The target was protein xpaC from Bacillaceae.

Target sequence: MNSFLAFIVKSFISVPTTATVWLVSFFAFDQTFLLSSGFALVGGGIAYFGTSAIIKQSFLRKHRLTRKEYQYIERNLKEAKKKLARLNKSLFTVRHIPSLKQRVDLHRVTKKIYRLSKSEPRRFYLAERFYFSHLDSVVELTEKYAFLSSQPKKNSELERSLHETRRVLEELTHTIEKDLHKMLTNDIDDLHFEIDVAKNSNKQANDSAFLDQNRR

Starting minibinder: SSKLERIIEITSGLIERIAAKADSEEKREGVARARRLLAALKEGLANGEPDSDATIHAAHNLIMVLIDLYDDMNIPLDEALRDEIYGLHD

Predicted structure:
Amino acid sequence: MNSFLAFIVKSFISVPTTATVWLVSFFAFDQTFLLSSGFALVGGGIAYFGTSAIIKQSFLRKHRLTRKEYQYIERNLKEAKKKLARLNKSLFTVRHIPSLKQRVDLHRVTKKIYRLSKSEPRRFYLAERFYFSHLDSVVELTEKYAFLSSQPKKNSELERSLHETRRVLEELTHTIEKDLHKMLTNDIDDLHFEIDVAKNSNKQANDSAFLDQNRR
Amino acid sequence: SSKLERIIEITSGLIERIAAKADSEEKREGVARARRLLAALKEGLANGEPDSDATIHAAHNLIMVLIDLYDDMNIPLDEALRDEIYGLHD
């Protein structure tokens, strides 16, 4: 849910409710101006917070999430955002990072995976290898590459290590592109993915783990 | 150098193409960042420092910001133009 949109919706409902309560209290029930204003503030507050609760519940229902699943996903996305900030810093500040094309490709694919997870939180489960393995690897390799490439290049051992690191970064970028492709599988492929997820859960063979992944 | 002048020409055109289409605060901030990076490139050229670390980093960042903005706006960036920018930079 876009926070700005939620604020607009809350305000759009709260303000007219406050005005209506004031008018009804003042004109229909003959309350004083001060007492009518008090009722209006209480009514507006109830409408504001009630609307907030409805928006949150609607979001969870729309995306088929429990509250605990949403909190788990959001916590991991906050950590991933910090890792993406580290990656971006390394990609933006180091002259000797892999070719500009490779820099751009890595930046674009990691950003896209994050955006999909934010907009459709259940897609997070389709990208667990990215969030729990590949993102850490690419951040650490990029930071190490940046540090080593900034050193005076005086021997062939360093040059071979930098060349090998560039190759590994290229391979990892392709792996992350596959992570993105898996998340972009449309509605036609969605059934096949759900079948694969169910088979993996059954193969791991614990019904309680499947039903209670946050409680395991 | 002529490479930096060509990069400035291409990126300036890319910024102006999308500046009026920035319809959110995030997109407008991205355009502003791109303009600041372009100003840094022009300063590097004017000072005779086209190969300085600051100028090179500003060019890298400008290209990444612009590609990011075009993706966010769903505006296609010509593959040949993208390859020309990569070739000029590298």

All structures and binding outcomes here were computed rather than measured.

## Variant 1: position 72

Binder aspartate 72, which formed a salt bridge with target Arg115, was mutated to arginine. This form was predicted to grip the target less tightly, so the starting sequence remained the working design. No reliable binding pose emerged, plausibly because two positive charges now faced each other.

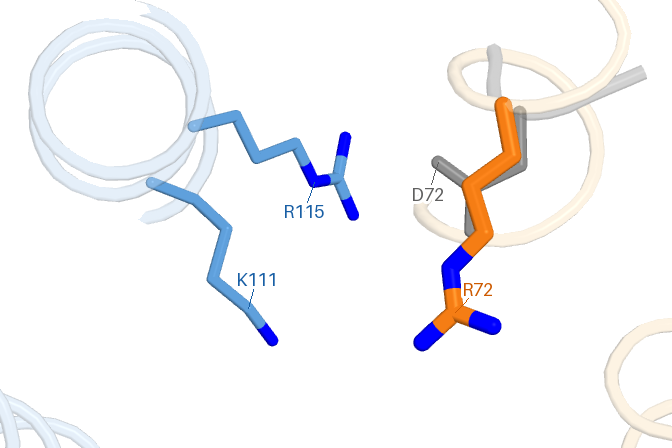
Aspartate 72 to arginine, with the old side chain gray, the new one orange, and target Lys111 and Arg115 blue. Throughout, dashed lines are the polar contacts of just the one model drawn; the description keeps to bonds found in a majority of the models.

## Variant 2: position 82

Arginine 82 to methionine replaced a helix 4 residue lying near target Arg108. Carrying it, the binder was predicted to bind better and became the working design. Met82 made no lasting target contact, so the gain probably came from removing charge repulsion.

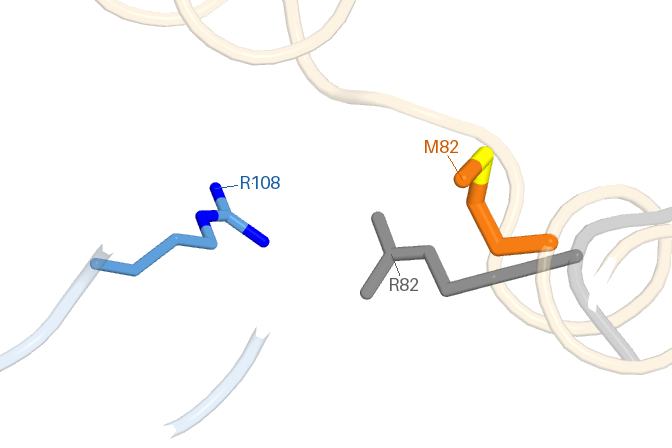
Arginine 82 to methionine, with target Arg108.

## Variant 3: position 90

Aspartate 90 to glutamate lengthened the binder's terminal residue, which rested against target Ser99 and hydrogen-bonded to the Leu100 backbone. The variant was expected to roughly equal the working design and was dropped. Glu90 only grazed those residues, suggesting the original contacts contributed little.

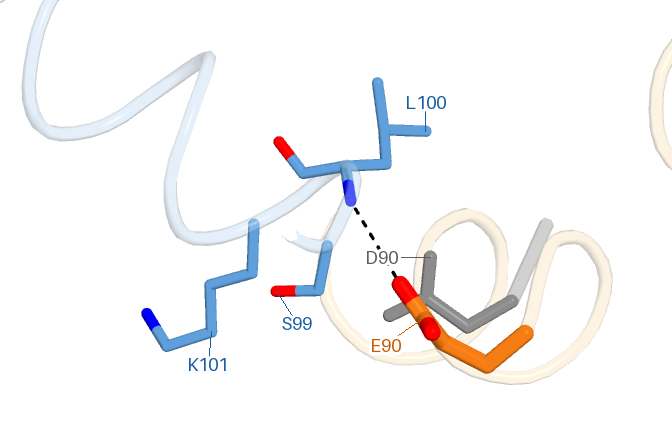
Aspartate 90 to glutamate, with target Ser99, Leu100 and Lys101.

## Variant 4: position 71

Aspartate 71 to threonine altered helix 3 where it formed a salt bridge with target Arg108. Predicted affinity fell. Thr71 merely brushed target Arg115, and although binder Glu79 picked up Arg108, that apparently could not replace the original pairing.

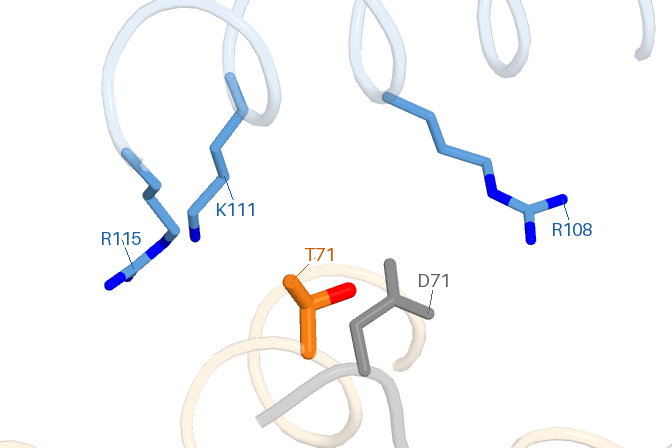
Aspartate 71 to threonine, with target Arg108, Lys111 and Arg115.

## Variant 5: position 68

Binder aspartate 68, which hydrogen-bonded to target His107 and paired with Lys111, was mutated to leucine. Modelled binding was comparable, and the aspartate stayed. Leu68 lay against target Phe92 and His107 in a shifted pose, so new packing may have offset the lost polar contacts.

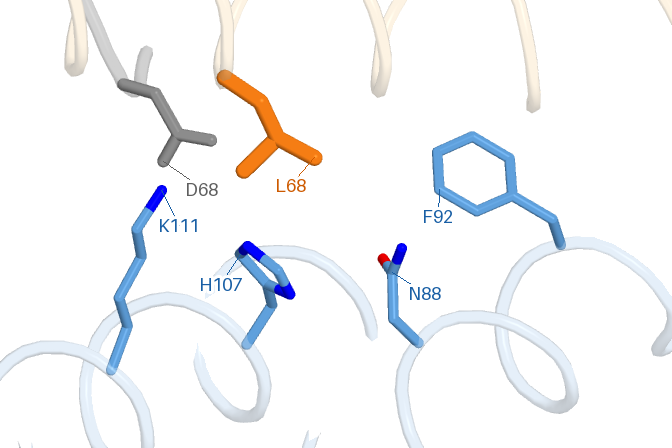
Aspartate 68 to leucine, with target Phe92, His107 and Lys111.

## Variant 6: positions 53, 61, 64 and 68

Helix 3 received aspartate 53 to glutamate, asparagine 61 to glutamine, methionine 64 to tyrosine and aspartate 68 to asparagine. The old residues had respectively paired with target Arg95, grazed Phe92, packed against Phe92, Val104 and His107, and bonded to His107 and Lys111.

Predicted affinity roughly equalled that of the working design, and none was kept. Glu53 retained its salt bridge, while Gln61 hydrogen-bonded to the target's Phe92 backbone and Tyr64 to its Asn88. Asn68 lacked the salt bridge, and binder Asp71 swapped target Arg108 for Lys111 and Arg115. Gains and losses may have cancelled.

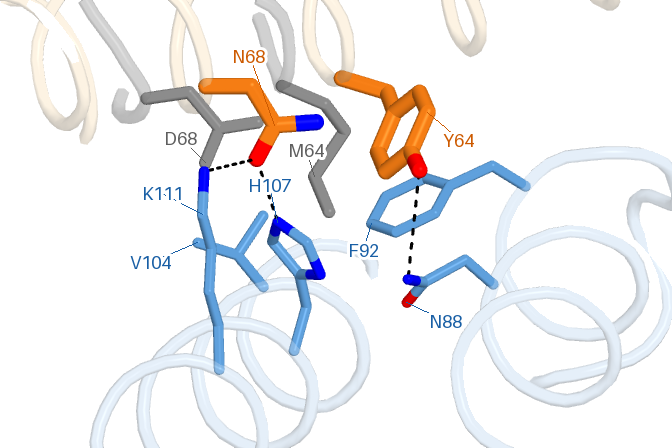
Methionine 64 to tyrosine and aspartate 68 to asparagine, with target Asn88, Phe92, His107 and Lys111.

## Variant 7: positions 2, 74, 87 and 90

This variant combined serine 2 to glutamate, asparagine 74 to proline, glycine 87 to asparagine and aspartate 90 to asparagine. Only Asp90 had steadily touched the target, at Ser99 and Leu100. The predicted grip was weaker. The pose shifted and Asn90 only skimmed target Ser99, but no single mutation could be blamed.

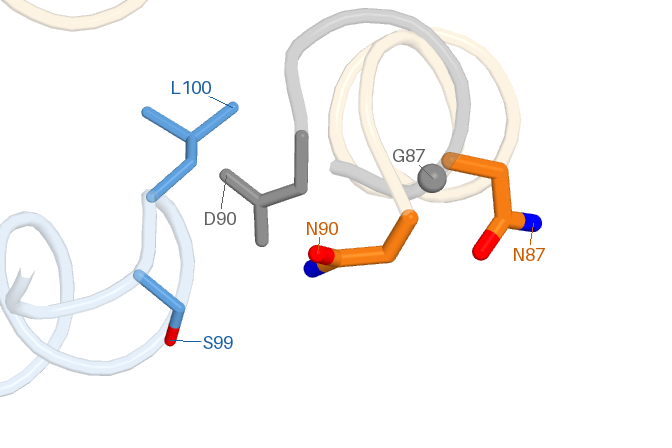
Aspartate 90 and glycine 87 each to asparagine, with target Ser99 and Leu100.

## Variant 8: positions 57, 67, 85 and 86

The mutations were histidine 57 to phenylalanine, isoleucine 67 to valine, isoleucine 85 to alanine and tyrosine 86 to arginine. His57 had grazed target Phe92, and Ile85 target Leu100. Ile67 had packed against target Val104 and Arg108, and Tyr86 against target Leu100, Lys101 and Val104.

Carrying all four, the binder was predicted to bind worse. In a shifted pose, Phe57 covered target Phe92 through Arg95, but Arg86 kept only target Leu100, and binder positions 85, 89 and 90 lost contact. A loosened helix 4 may have outweighed the new packing.

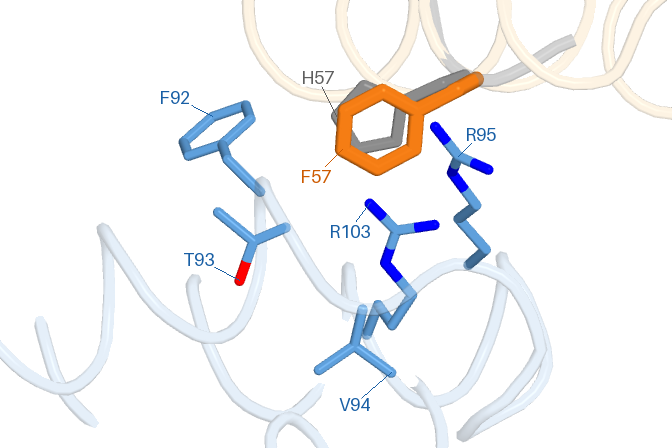
Histidine 57 to phenylalanine, with the old binder laid onto the new pose beside target Phe92 through Arg95.

## Variant 9: position 67

Isoleucine 67 to valine was then made alone, trimming the side chain against target Val104 and Arg108. The variant was expected to surpass the working design and replaced it. Val67 kept both contacts, and binder Glu79 gained a salt bridge with Arg108, perhaps because the smaller residue gave that arginine room.

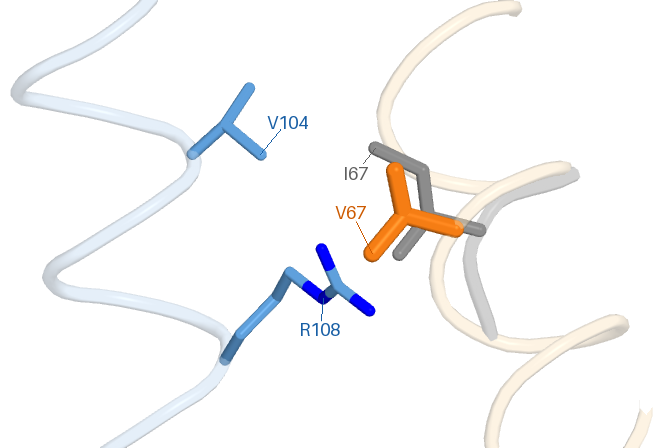
Isoleucine 67 to valine, with target Val104 and Arg108.

## Variant 10: position 83

Aspartate 83 to threonine changed a helix 4 residue with no stable target contact. Predicted affinity held steady, and the mutation was dropped. Thr83 also stayed clear of the target, and contact changes elsewhere apparently balanced out.

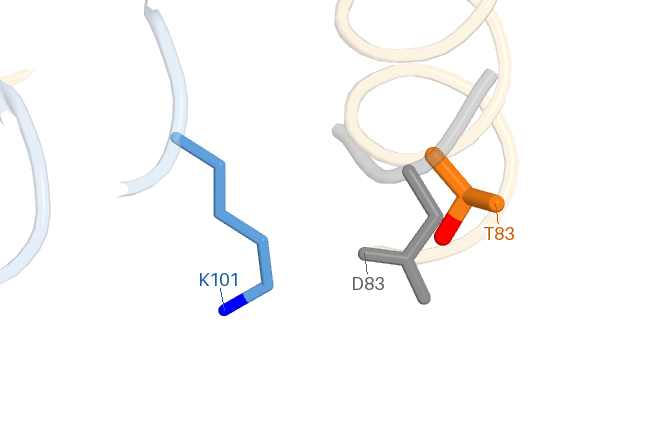
Aspartate 83 to threonine, with target Lys101.

## Variant 11: position 68

Aspartate 68 to asparagine, now alone, neutralized the partner of target His107 and Lys111. Binding was predicted to be poorer. Asn68 hydrogen-bonded to both but lost the salt bridge, probably without the compensating packing that leucine had offered.

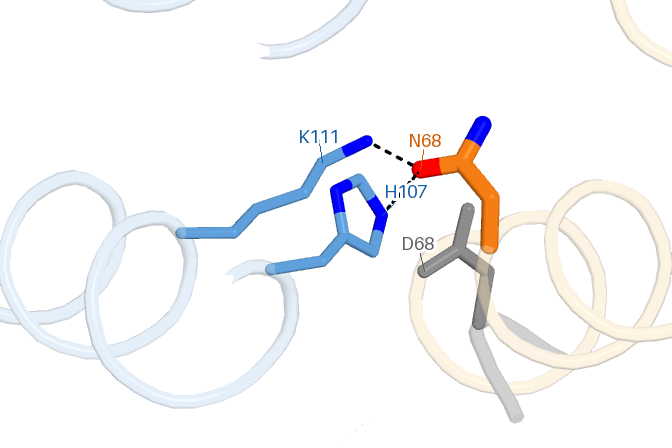
Aspartate 68 to asparagine, with target His107 and Lys111.

## Variant 12: positions 53, 63, 68 and 72

Aspartate 53 to glutamate came with isoleucine 63 to tyrosine, aspartate 68 to glycine and aspartate 72 to methionine. The aspartates had paired with target Arg95, Lys111 and Arg115 respectively, while Ile63 lightly touched target Leu100 and Val104.

Predicted affinity trailed far behind the working design's, and the binder could not be placed reliably. Possible causes included losing two acids, crowding from tyrosine and destabilizing the helix with glycine.

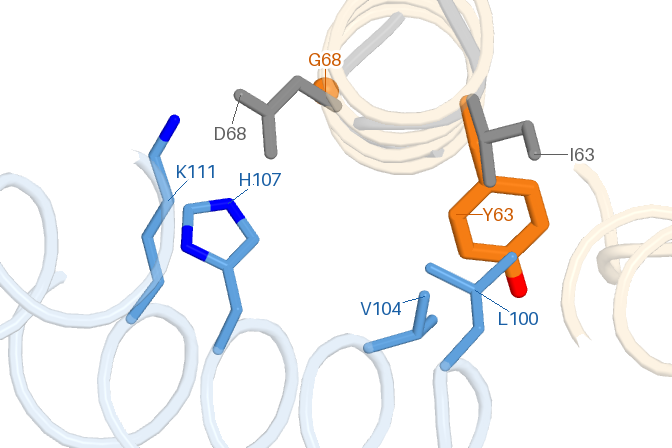
Aspartate 68 to glycine and isoleucine 63 to tyrosine, laid onto the earlier pose beside target Leu100, Val104, His107 and Lys111.

## Variant 13: position 89

Histidine 89 to tryptophan enlarged a helix 4 residue resting on target Leu100. This form was predicted to grip more tightly and became the working design. Trp89 kept that contact, its larger ring perhaps covering the leucine better, and binder Met64 gained packing against target Arg103.

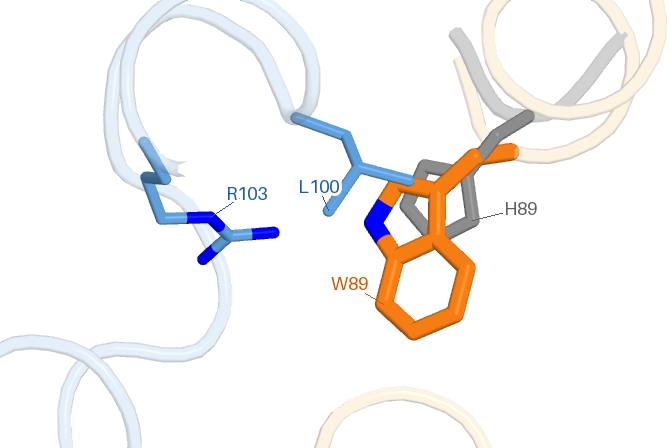
Histidine 89 to tryptophan, with target Leu100 and Arg103.

## Variant 14: positions 18, 59, 60 and 89

Isoleucine 18 to valine, alanine 59 to serine and histidine 60 to glutamine accompanied the reversal of tryptophan 89 to histidine. The first two positions lacked steady target contacts. His60 had touched target Phe92 and hydrogen-bonded to Arg103, while Trp89 sat on target Leu100.

With these mutations, the binder was predicted to bind better, and all four were kept. Gln60 packed against target Leu100 and Arg103 while preserving the hydrogen bond, and His89 still met Leu100. Binder His57 and Asn61 gained hydrogen bonds to the backbone of target Phe92, against which binder Arg33 now packed. Helix 3 may have seated better, though the credit could not be divided.

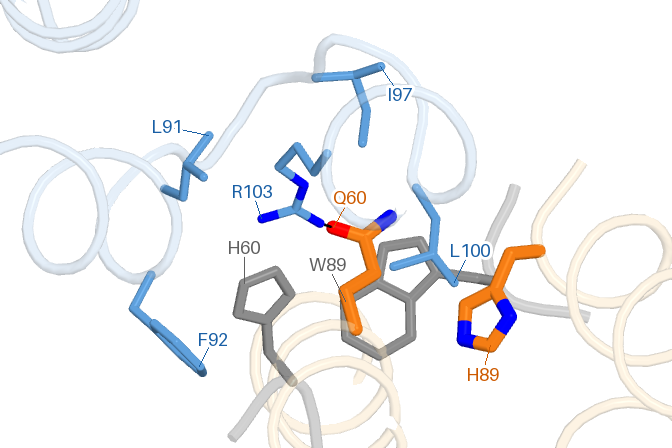
Histidine 60 to glutamine and tryptophan 89 to histidine, with target Phe92, Leu100 and Arg103.

## Variant 15: position 60

Glutamine 60 to glutamate put a charge on the residue touching target Leu100 and Arg103. The variant was expected to match the working design and was not kept. Glu60 formed a salt bridge with Arg103, but the cost of shielding a charge from water may have cancelled the benefit.

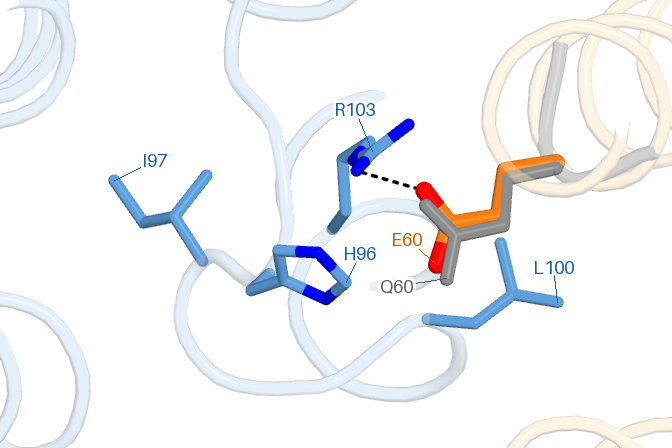
Glutamine 60 to glutamate, with target Leu100 and Arg103.

## Variant 16: position 57

Histidine 57 to leucine replaced a residue that hydrogen-bonded to the target's Phe92 backbone and leaned on Arg95. Computed affinity held steady, and histidine stayed. Leu57 only skimmed target Phe92 through Arg95, while binder Asp53 gained packing on Arg95, possibly compensating.

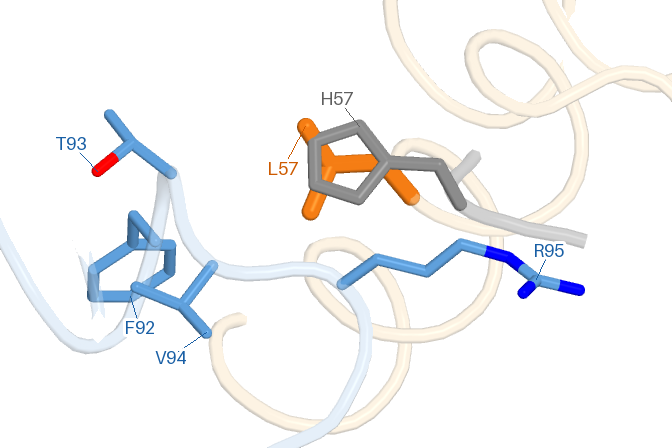
Histidine 57 to leucine, with target Phe92 through Arg95.

## Variant 17: position 82

Binder methionine 82, which had no lasting target contact, was mutated to valine. Predicted binding was comparable, so methionine remained. Val82 made no steady contact either, supporting the idea that what mattered here was removing arginine.

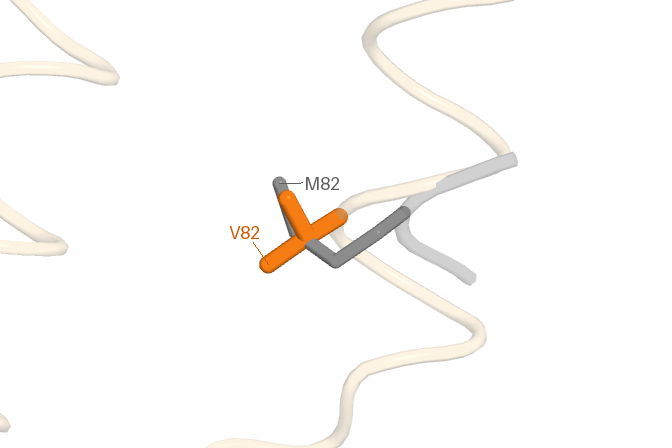
Methionine 82 to valine, with no target residue close enough to draw.

## What the predictions favored

Variant 14 was the best overall, with a confidently modelled interface and far better predicted binding than the start. It carried isoleucine 18 to valine, alanine 59 to serine, histidine 60 to glutamine, isoleucine 67 to valine and arginine 82 to methionine.

Final sequence: SSKLERIIEITSGLIERVAAKADSEEKREGVARARRLLAALKEGLANGEPDSDATIHASQNLIMVLVDLYDDMNIPLDEALMDEIYGLHD

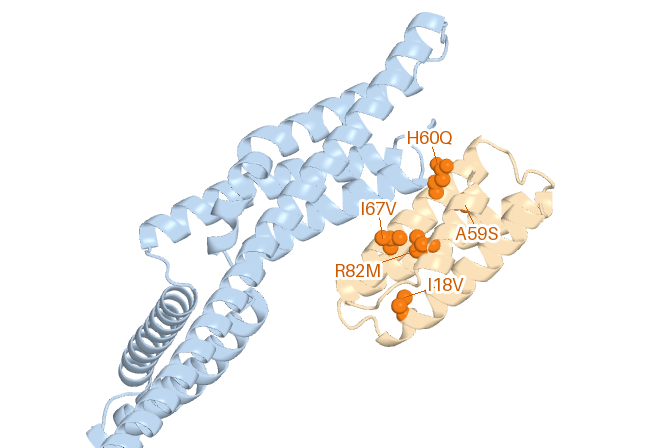
The final complex, with the target pale blue, the binder pale orange and mutated side chains as orange spheres.

The predictions favored acids on binder helix 3, with Asp68, Asp71 and Asp72 facing target Arg108, Lys111 and Arg115. Among single replacements there, only leucine at 68 broke even. Binder Asp53 added a salt bridge to target Arg95.

They also favored nonpolar cover for target Phe92, Leu100 and Val104, supplied by binder Ile63, Met64, Val65, a compact Val67 and rings at 86 and 89. Binder His57, Gln60 and Asn61 added hydrogen bonds, although leucine at 57 or glutamate at 60 did about as well.

The models disfavored positive charge at binder positions 72 and 82, neutral polar replacements at 68 and 71, and combinations that weakened the hold on target Leu100.